# Fitting a minibinder to a glyoxalase-family protein

A tryptophan offers its broad indole ring from a loop of the target, a glyoxalase/fosfomycin resistance/dioxygenase domain-containing protein from Staphylococcaceae.

Target sequence: MIKAVQYFNYSNALEALEFYEKNFDAVINTKIMASDPKFAAGLDEMGMSAEDAETFVMNAEFEVLGQRFMASSTWQHKDIDNSGAIITFVFDSNNEEELNAVTNLYNKAVEAGCRVDMKLGPTEWTRYFASFKDPYSINWMISGE

Starting 74-residue minibinder: SRAELEAAIQQTRDFIQRNYDAIPDLQAQLRAVAEMGPSEATEARTADLRDQLMVAQLNYMMANSRLEKLLDKR

In silico complex, binder last:
């Protein structure tokens, strides 16, 4: 089966992953660091010092609400513009377990200081909708069906 | 400097090419080991080849990302 997976690029992917693990209850399934000795021979050719490699994520896979994401560090330290891309968790409004899971995610995101653009609550098209932006520039939405 | 930027660009291109060329060779080696059937030796060789393939693939991807940023600075 063909699957689509969101791949995030971060200026500091290691910090972003730690934030998601702590605040979104993310499960980090794979985290491949440039500091792994398997990459040592190539670091000079990528212009990366051993010190920089300690915090550079070559590739990571993590889960939030059972959904899989990929991530890596980027060479760009400027602001990354994700304003046109949004991750939306669509859930069954009548499923208590799913409602509890998305409500917990929203509450933890608020407590972690994410910018809330729409508080979790009813809209004209759904009983449960929220939108927020995390400190690493990713836009998130929760939307009940 | 400009001279340092151009040298970095060329170094990155060469690194990309070496990792790109390594991938089909490693895949061929994996197929050859698979034809030999399971044993302790073939399992160890397969694991090693899979690690090398992973390294080449990630080097290729990240070096391409670096090249894009270097070209933006030209």
């Amino acid at each position: 089966m063909i699957k689509a997976v969101q791949y995030f690029n971060y200026s500091n992917a290691l910090e972003a992953l730690e934030f998601y693990e702590k605040n979104f209850d993310a499960v980090i399934n794979t985290k491949i660091m440039a500091s792994d000795p398997k990459f040592a021979a190539g670091l000079d050719e990528m212009g990366m010092s051993a010190e920089d490699a300690e915090t550079f994520v070559m590739n990571a896979e993590f889960e939030v609400l059972g959904q899989r994401f990929m991530a890596s560090s980027t060479w760009q330290h400027k602001d990354i513009d994700n304003s046109g891309a949004i991750i939306t968790f669509v859930f069954d409004s009548n499923n208590e377990e799913e409602l509890n899971a998305v409500t917990n995610l929203y509450n933890k995101a608020v407590e972690a200081g994410c910018r809330v653009d729409m508080k979790l609550g009813p809209t004209e098209w759904t009983r449960y909708f929220a939108s927020f932006k995390d400190p690493y520039s990713i836009n998130w939405m929760i939307s009940g069906e | 400097s400009r001279a340092e930027l151009e040298a970095a660009i060329q170094q990155t291109r060469d690194f990309i090419q070496r990792n790109y060329d390594a991938i089909p060779d490693l895949q061929a080696q994996l197929r050859a080991v698979a034809e030999m059937g399971p044993s302790e030796a073939t399992e160890a060789r397969t694991a090693d080849l899979r690690d090398q393939l992973m390294v080449a693939q990630l080097n290729y991807m990240m070096a391409n990302s670096r090249l894009e940023k270097l070209l933006d600075k030209r």

The binder's first helix lies against target Gly42, Glu45 and Met46, while its second runs from target Lys38 and Phe39 to that tryptophan, Trp75. All structures and binding effects described here come from computer prediction, not from experiments. Each mutant is built from, and compared with, the best design so far.

## Mutant 1

What does p.Ser65Asp do in the binder's second helix?

Result: It is predicted to be helpful and is kept. Serine only grazes target Thr74 and Trp75, whereas aspartate rests against both, hydrogen-bonding to Thr74 and the Trp75 backbone. A short carboxylate seems well suited to this loop's hydrogen-bond donors.

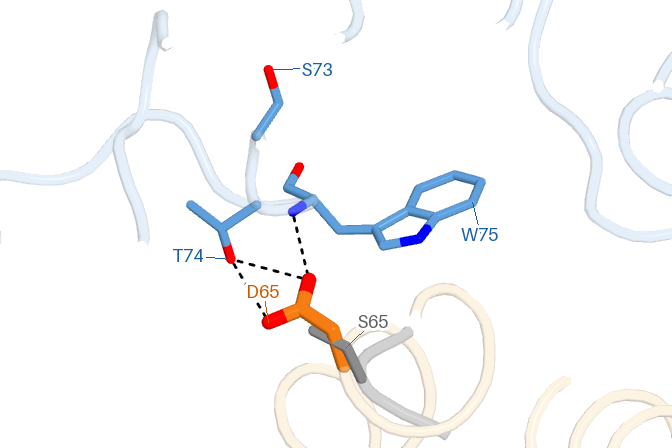
Binder p.Ser65Asp beside target Thr74 and Trp75, with the old side chain gray, the new one orange and target residues blue. The close-ups each come from a single predicted structure, whose polar contacts are dashed; the text follows the consensus of the predictions, so the two can differ.

## Mutant 2

Does exchanging isomers with p.Leu58Ile matter?

Result: The mutant is predicted to bind far worse. Leucine touches target Ile32, Phe39, Met58 and Asn59; isoleucine retains only Phe39 and Met58. Branching nearer the backbone probably spoils the fit.

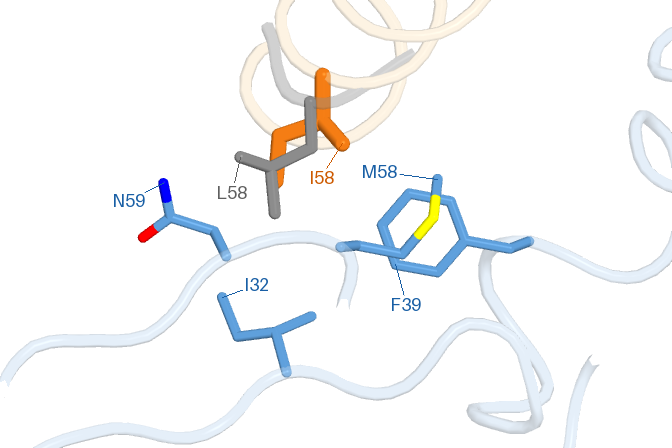
Binder p.Leu58Ile among target Ile32, Phe39, Met58 and Asn59.

## Mutant 3

How does an aromatic ring fare in p.Asp65Tyr?

Result: It is predicted to be severely damaging. Tyrosine still contacts target Thr74 and Trp75 and hydrogen-bonds to Thr74, but the bond to the Trp75 backbone disappears. That loss, the added bulk or the missing charge may be responsible.

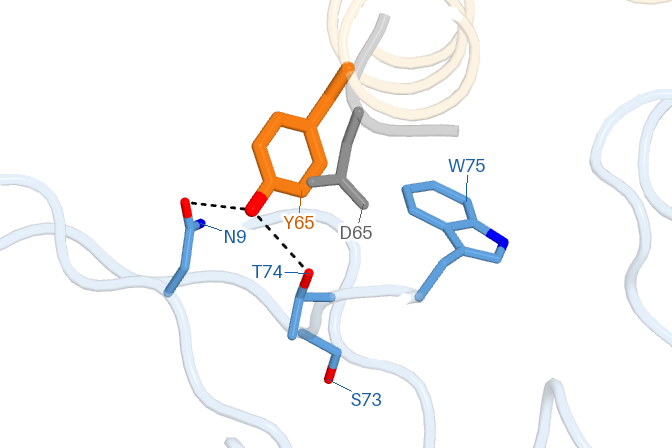
Binder p.Asp65Tyr near target Asn9, Thr74 and Trp75.

## Mutant 4

What follows from p.Arg18Tyr + p.Arg66Ala, one mutation in each helix?

Result: The pair is predicted to destabilize the complex greatly. Beforehand, binder Arg18 forms a salt bridge with target Glu45, while binder Arg66 lies against target Met46 and Trp75 and hydrogen-bonds to the Met46 backbone. The mutant cannot be placed reliably, so its contacts are unknown.

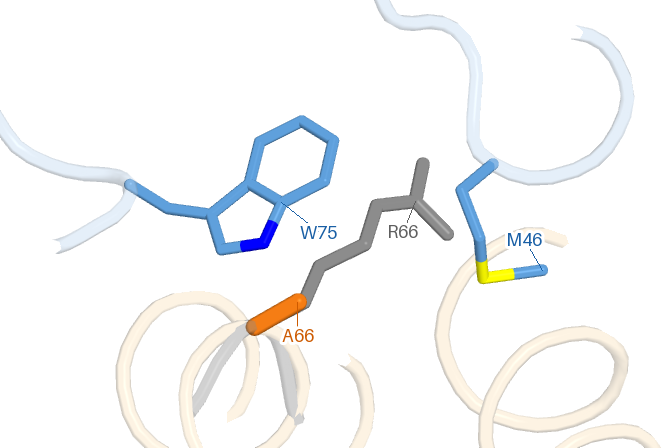
Binder p.Arg66Ala, overlaid on the earlier design's pose, with target Met46 and Trp75.

## Mutant 5

What happens with p.Met61Phe + p.Asp65Gln, a helical turn apart?

Result: This combination is predicted to be very harmful. Phenylalanine sits more fully against target Tyr7 than methionine does, but glutamine merely brushes target Asn9 and Trp75, forfeiting both of aspartate's hydrogen bonds. That loss plausibly outweighs the new packing, though neither mutation is tested alone.

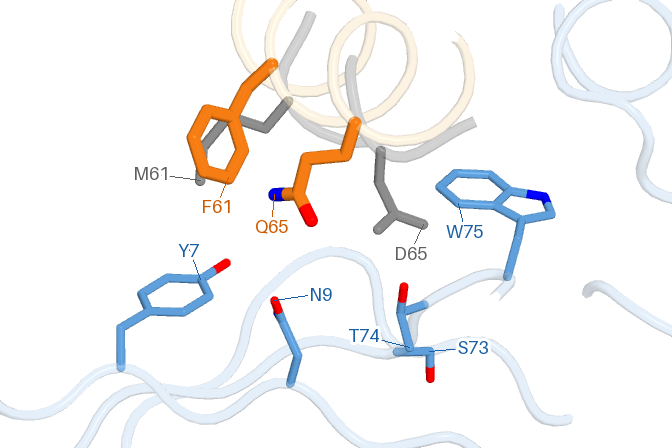
Binder p.Met61Phe + p.Asp65Gln near target Tyr7, Asn9, Thr74 and Trp75.

## Mutant 6

How does the complex respond to p.Arg18Glu + p.Arg66Gln?

Result: The mutant is predicted to bind much worse. Binder Glu18 puts a like charge beside target Glu45, probably turning attraction into repulsion. Binder Gln66 touches target Met48 and Trp75 but lacks arginine's bond to the Met46 backbone. New polar contacts with target Gln76 and Lys78 apparently cannot compensate.

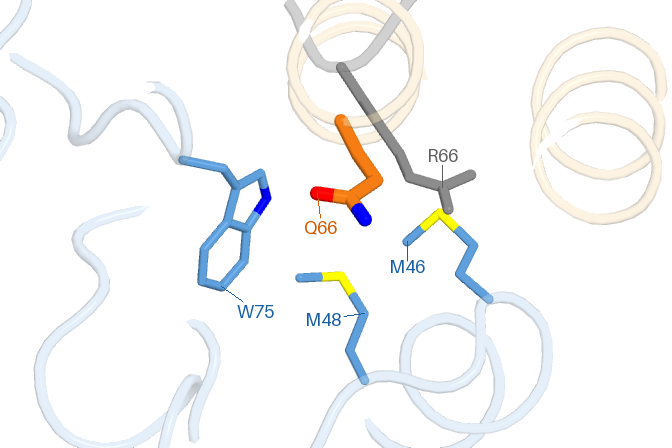
Binder p.Arg66Gln with target Met46, Met48 and Trp75.

## Mutant 7

What is the effect of p.Asn59Phe + p.Asp72Glu in the second helix?

Result: The pair is predicted to stabilize the complex, and both mutations are carried forward. Where asparagine skims target Phe39 and Met58, phenylalanine nestles against both, plus Gly42 and Leu43. Binder position 72 has no lasting contact either way, so covering this nonpolar patch is the likelier explanation, although it is not isolated.

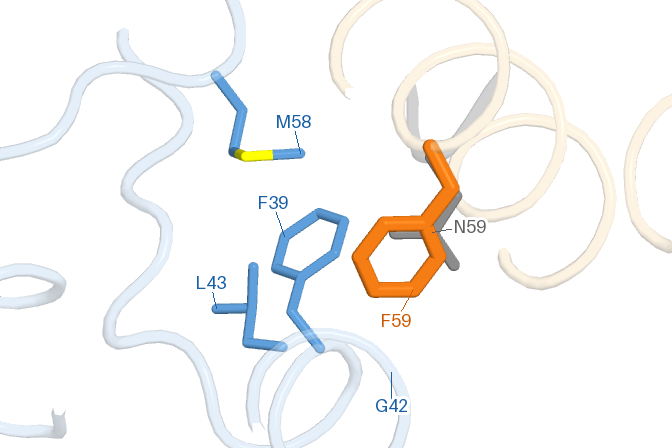
Binder p.Asn59Phe among target Phe39, Gly42, Leu43 and Met58.

## Mutant 8

Where does p.Phe59Tyr + p.Arg66Glu lead?

Result: It is predicted to be highly damaging. Tyrosine hydrogen-bonds to the backbone of target Phe39 and Gly42 but leaves Met58. Glutamate keeps target Trp75 and bonds to Gln76, yet loses Met46. Either mutation could be responsible; new hydrogen bonds do not guarantee improvement.

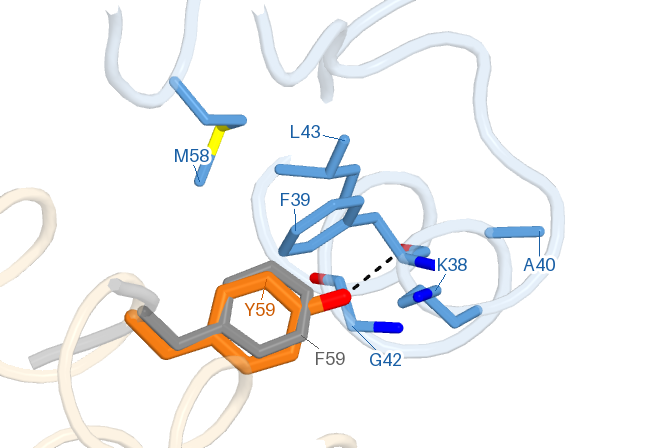
Binder p.Phe59Tyr with target Phe39, Gly42, Leu43 and Met58.

## Mutant 9

What does p.Thr12Ile do in the first helix?

Result: It is predicted to be harmful. Isoleucine turns a glancing contact with target Met46 into close packing. However, binder Arg66 loses its bond to that residue's backbone, and binder Gln11 and Met54 lose contacts too, suggesting that the local gain disturbs the wider fit.

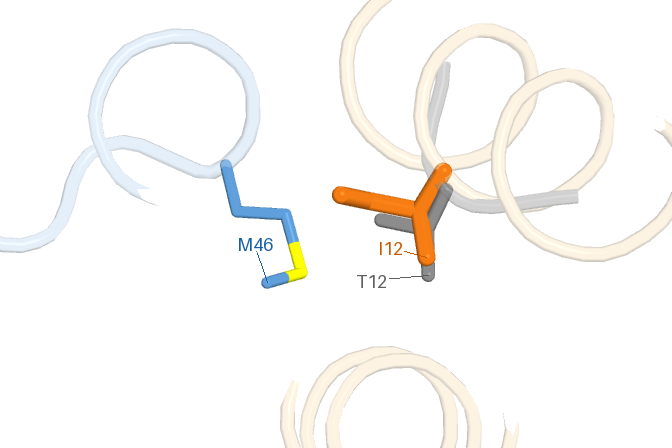
Binder p.Thr12Ile beside target Met46.

## Mutant 10

Does the hydroxyl added by p.Phe15Tyr make a difference?

Result: The mutation is predicted to destabilize the complex sharply. This first-helix ring keeps target Glu45 and Met46 but loses Gly42. Glycine allows a ring to approach closely, and there may be no room for a hydroxyl.

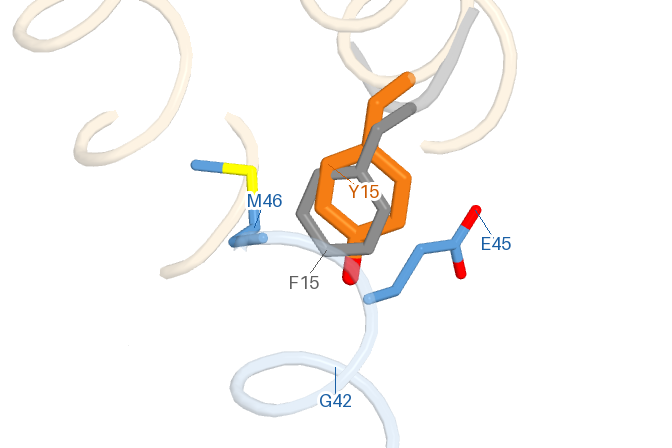
Binder p.Phe15Tyr with target Gly42, Glu45 and Met46.

## Mutant 11

How does a polar side chain fare in p.Met62Gln?

Result: It is predicted to be tolerated, with essentially no change, and is not kept. Methionine contacts target Met46, Phe56 and Trp75. Glutamine lies against target Phe56 and Met58 and bonds to the Met58 backbone, while its own backbone bonds to Trp75. Polar gains may roughly balance lost packing.

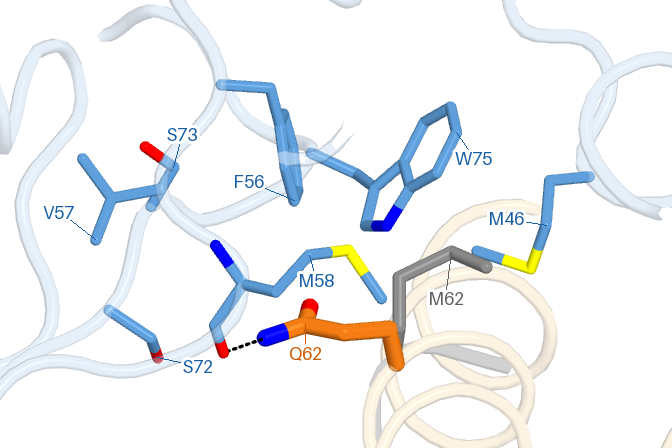
Binder p.Met62Gln among target Met46, Phe56, Met58 and Trp75.

## Mutant 12

What comes of p.Arg18Leu + p.Leu58Met?

Result: This mutant is predicted to bind far worse. Leucine cannot reproduce the salt bridge to target Glu45, and flexible methionine replaces a side chain fitted against target Ile32, Phe39, Met58 and Asn59. No trustworthy arrangement emerges, so contacts cannot settle the cause.

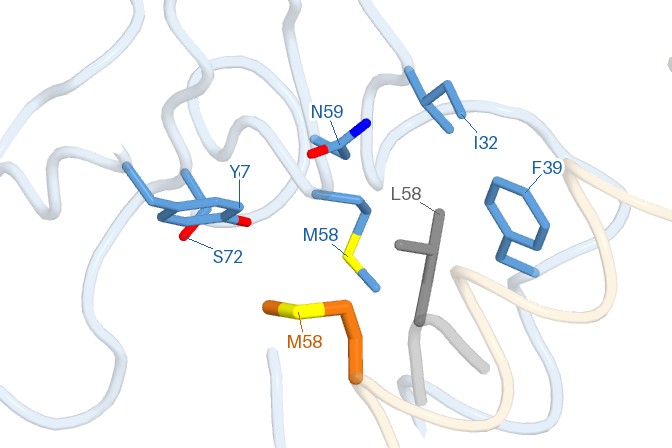
Binder p.Leu58Met with target Ile32, Phe39, Met58 and Asn59.

## Mutant 13

What happens when a loop mutation accompanies a reversion, in p.Ser39Gly + p.Phe59Asn?

Result: Together they are predicted to be harmful. Binder position 39 has no steady partner before or after. The restored asparagine only grazes target Phe39 and Met58 and gives up Gly42 and Leu43, again suggesting that the ring matters, though glycine could also loosen the loop.

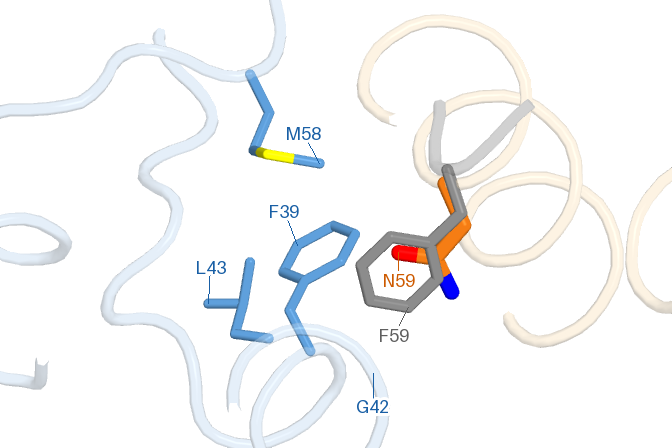
Binder p.Phe59Asn near target Phe39, Gly42, Leu43 and Met58.

## Mutant 14

How does p.Met62Gln + p.Lys69Tyr perform?

Result: The pair is predicted to be advantageous, and both mutations stay. Binder Gln62 trades methionine's contacts with target Met46 and Trp75 for packing against Met58 and hydrogen bonds to Ser72 and the Met58 and Ser73 backbones. Binder position 69 switches from target Lys78 to Trp75, an aromatic partner for tyrosine. Since p.Met62Gln alone changes little, the gain seems to need the tyrosine, by itself or together with glutamine.

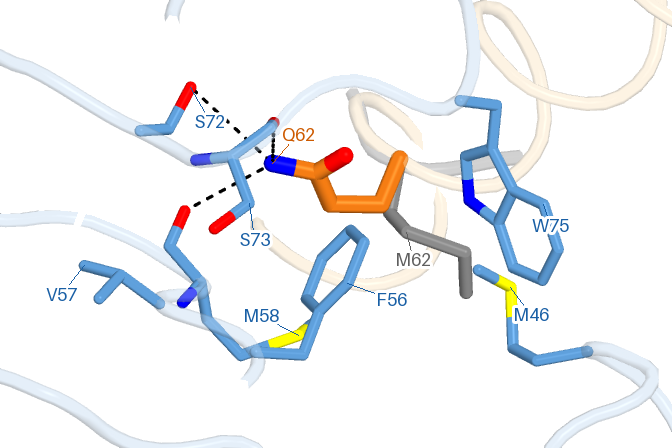
Binder p.Met62Gln among target Phe56, Met58, Ser72 and Ser73.

## Mutant 15

What do two neutral amides do in p.Arg18Gln + p.Arg66Gln?

Result: They are predicted to destabilize the complex. Binder Gln18 loses the salt bridge to target Glu45. Binder Gln66 preserves the contacts with target Met46 and Trp75 but not the bond to the Glu45 backbone. A looser hold on Glu45 may explain this, as may reduced packing by binder Asp65.

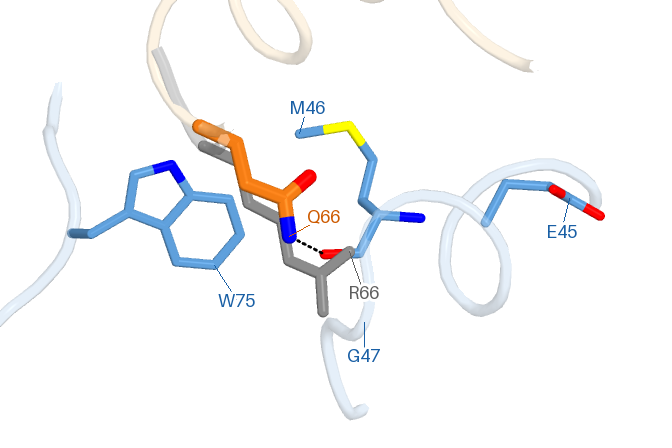
Binder p.Arg66Gln beside target Glu45, Met46 and Trp75.

## Mutant 16

Does p.Glu72Met matter near the binder's C-terminus?

Result: It is predicted to be harmless but brings no clear benefit, so it is not kept. Glutamate scarcely reaches target Gln76 and Lys78, and methionine only brushes Gln76, consistent with a peripheral position.

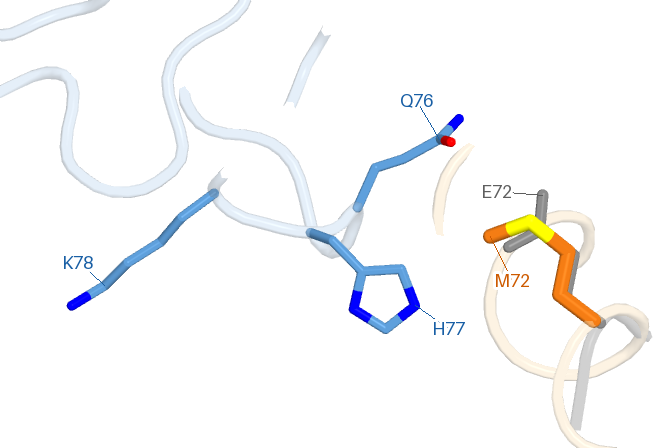
Binder p.Glu72Met near target Gln76, His77 and Lys78.

## What this target wants

The best design overall is mutant 14, which carries p.Asn59Phe + p.Met62Gln + p.Ser65Asp + p.Lys69Tyr + p.Asp72Glu. It is predicted to bind far better than the starting design, with a confidently modelled interface.

Final sequence: SRAELEAAIQQTRDFIQRNYDAIPDLQAQLRAVAEMGPSEATEARTADLRDQLMVAQLFYMQANDRLEYLLEKR

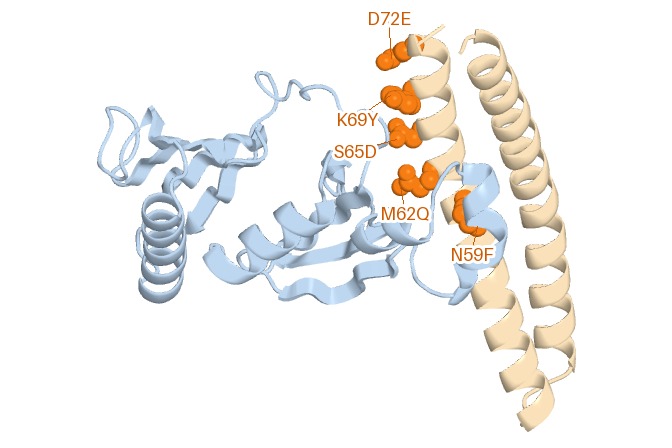
The final complex, with the target pale blue, the binder pale orange and side chains that differ from the start as orange spheres.

The predictions favor a closely fitted nonpolar center: binder Phe15 against target Gly42 and Met46, and binder Leu58 and Phe59 over target Phe39 and Met58. At the target's Trp75 loop, they favor a short hydrogen-bond acceptor, binder Asp65, and an aromatic ring, binder Tyr69, tested only alongside Gln62. Binder Arg18 and Arg66 supply a salt bridge and backbone hydrogen bonds at target Glu45 and Met46. Every mutant replacing either is predicted to bind worse, though always with another mutation present.

The predictions argue against isoleucine at binder positions 12 and 58 and tyrosine at 15 and 65. Less directly, they discourage a negative charge facing target Glu45 and the loss of phenylalanine at binder position 59.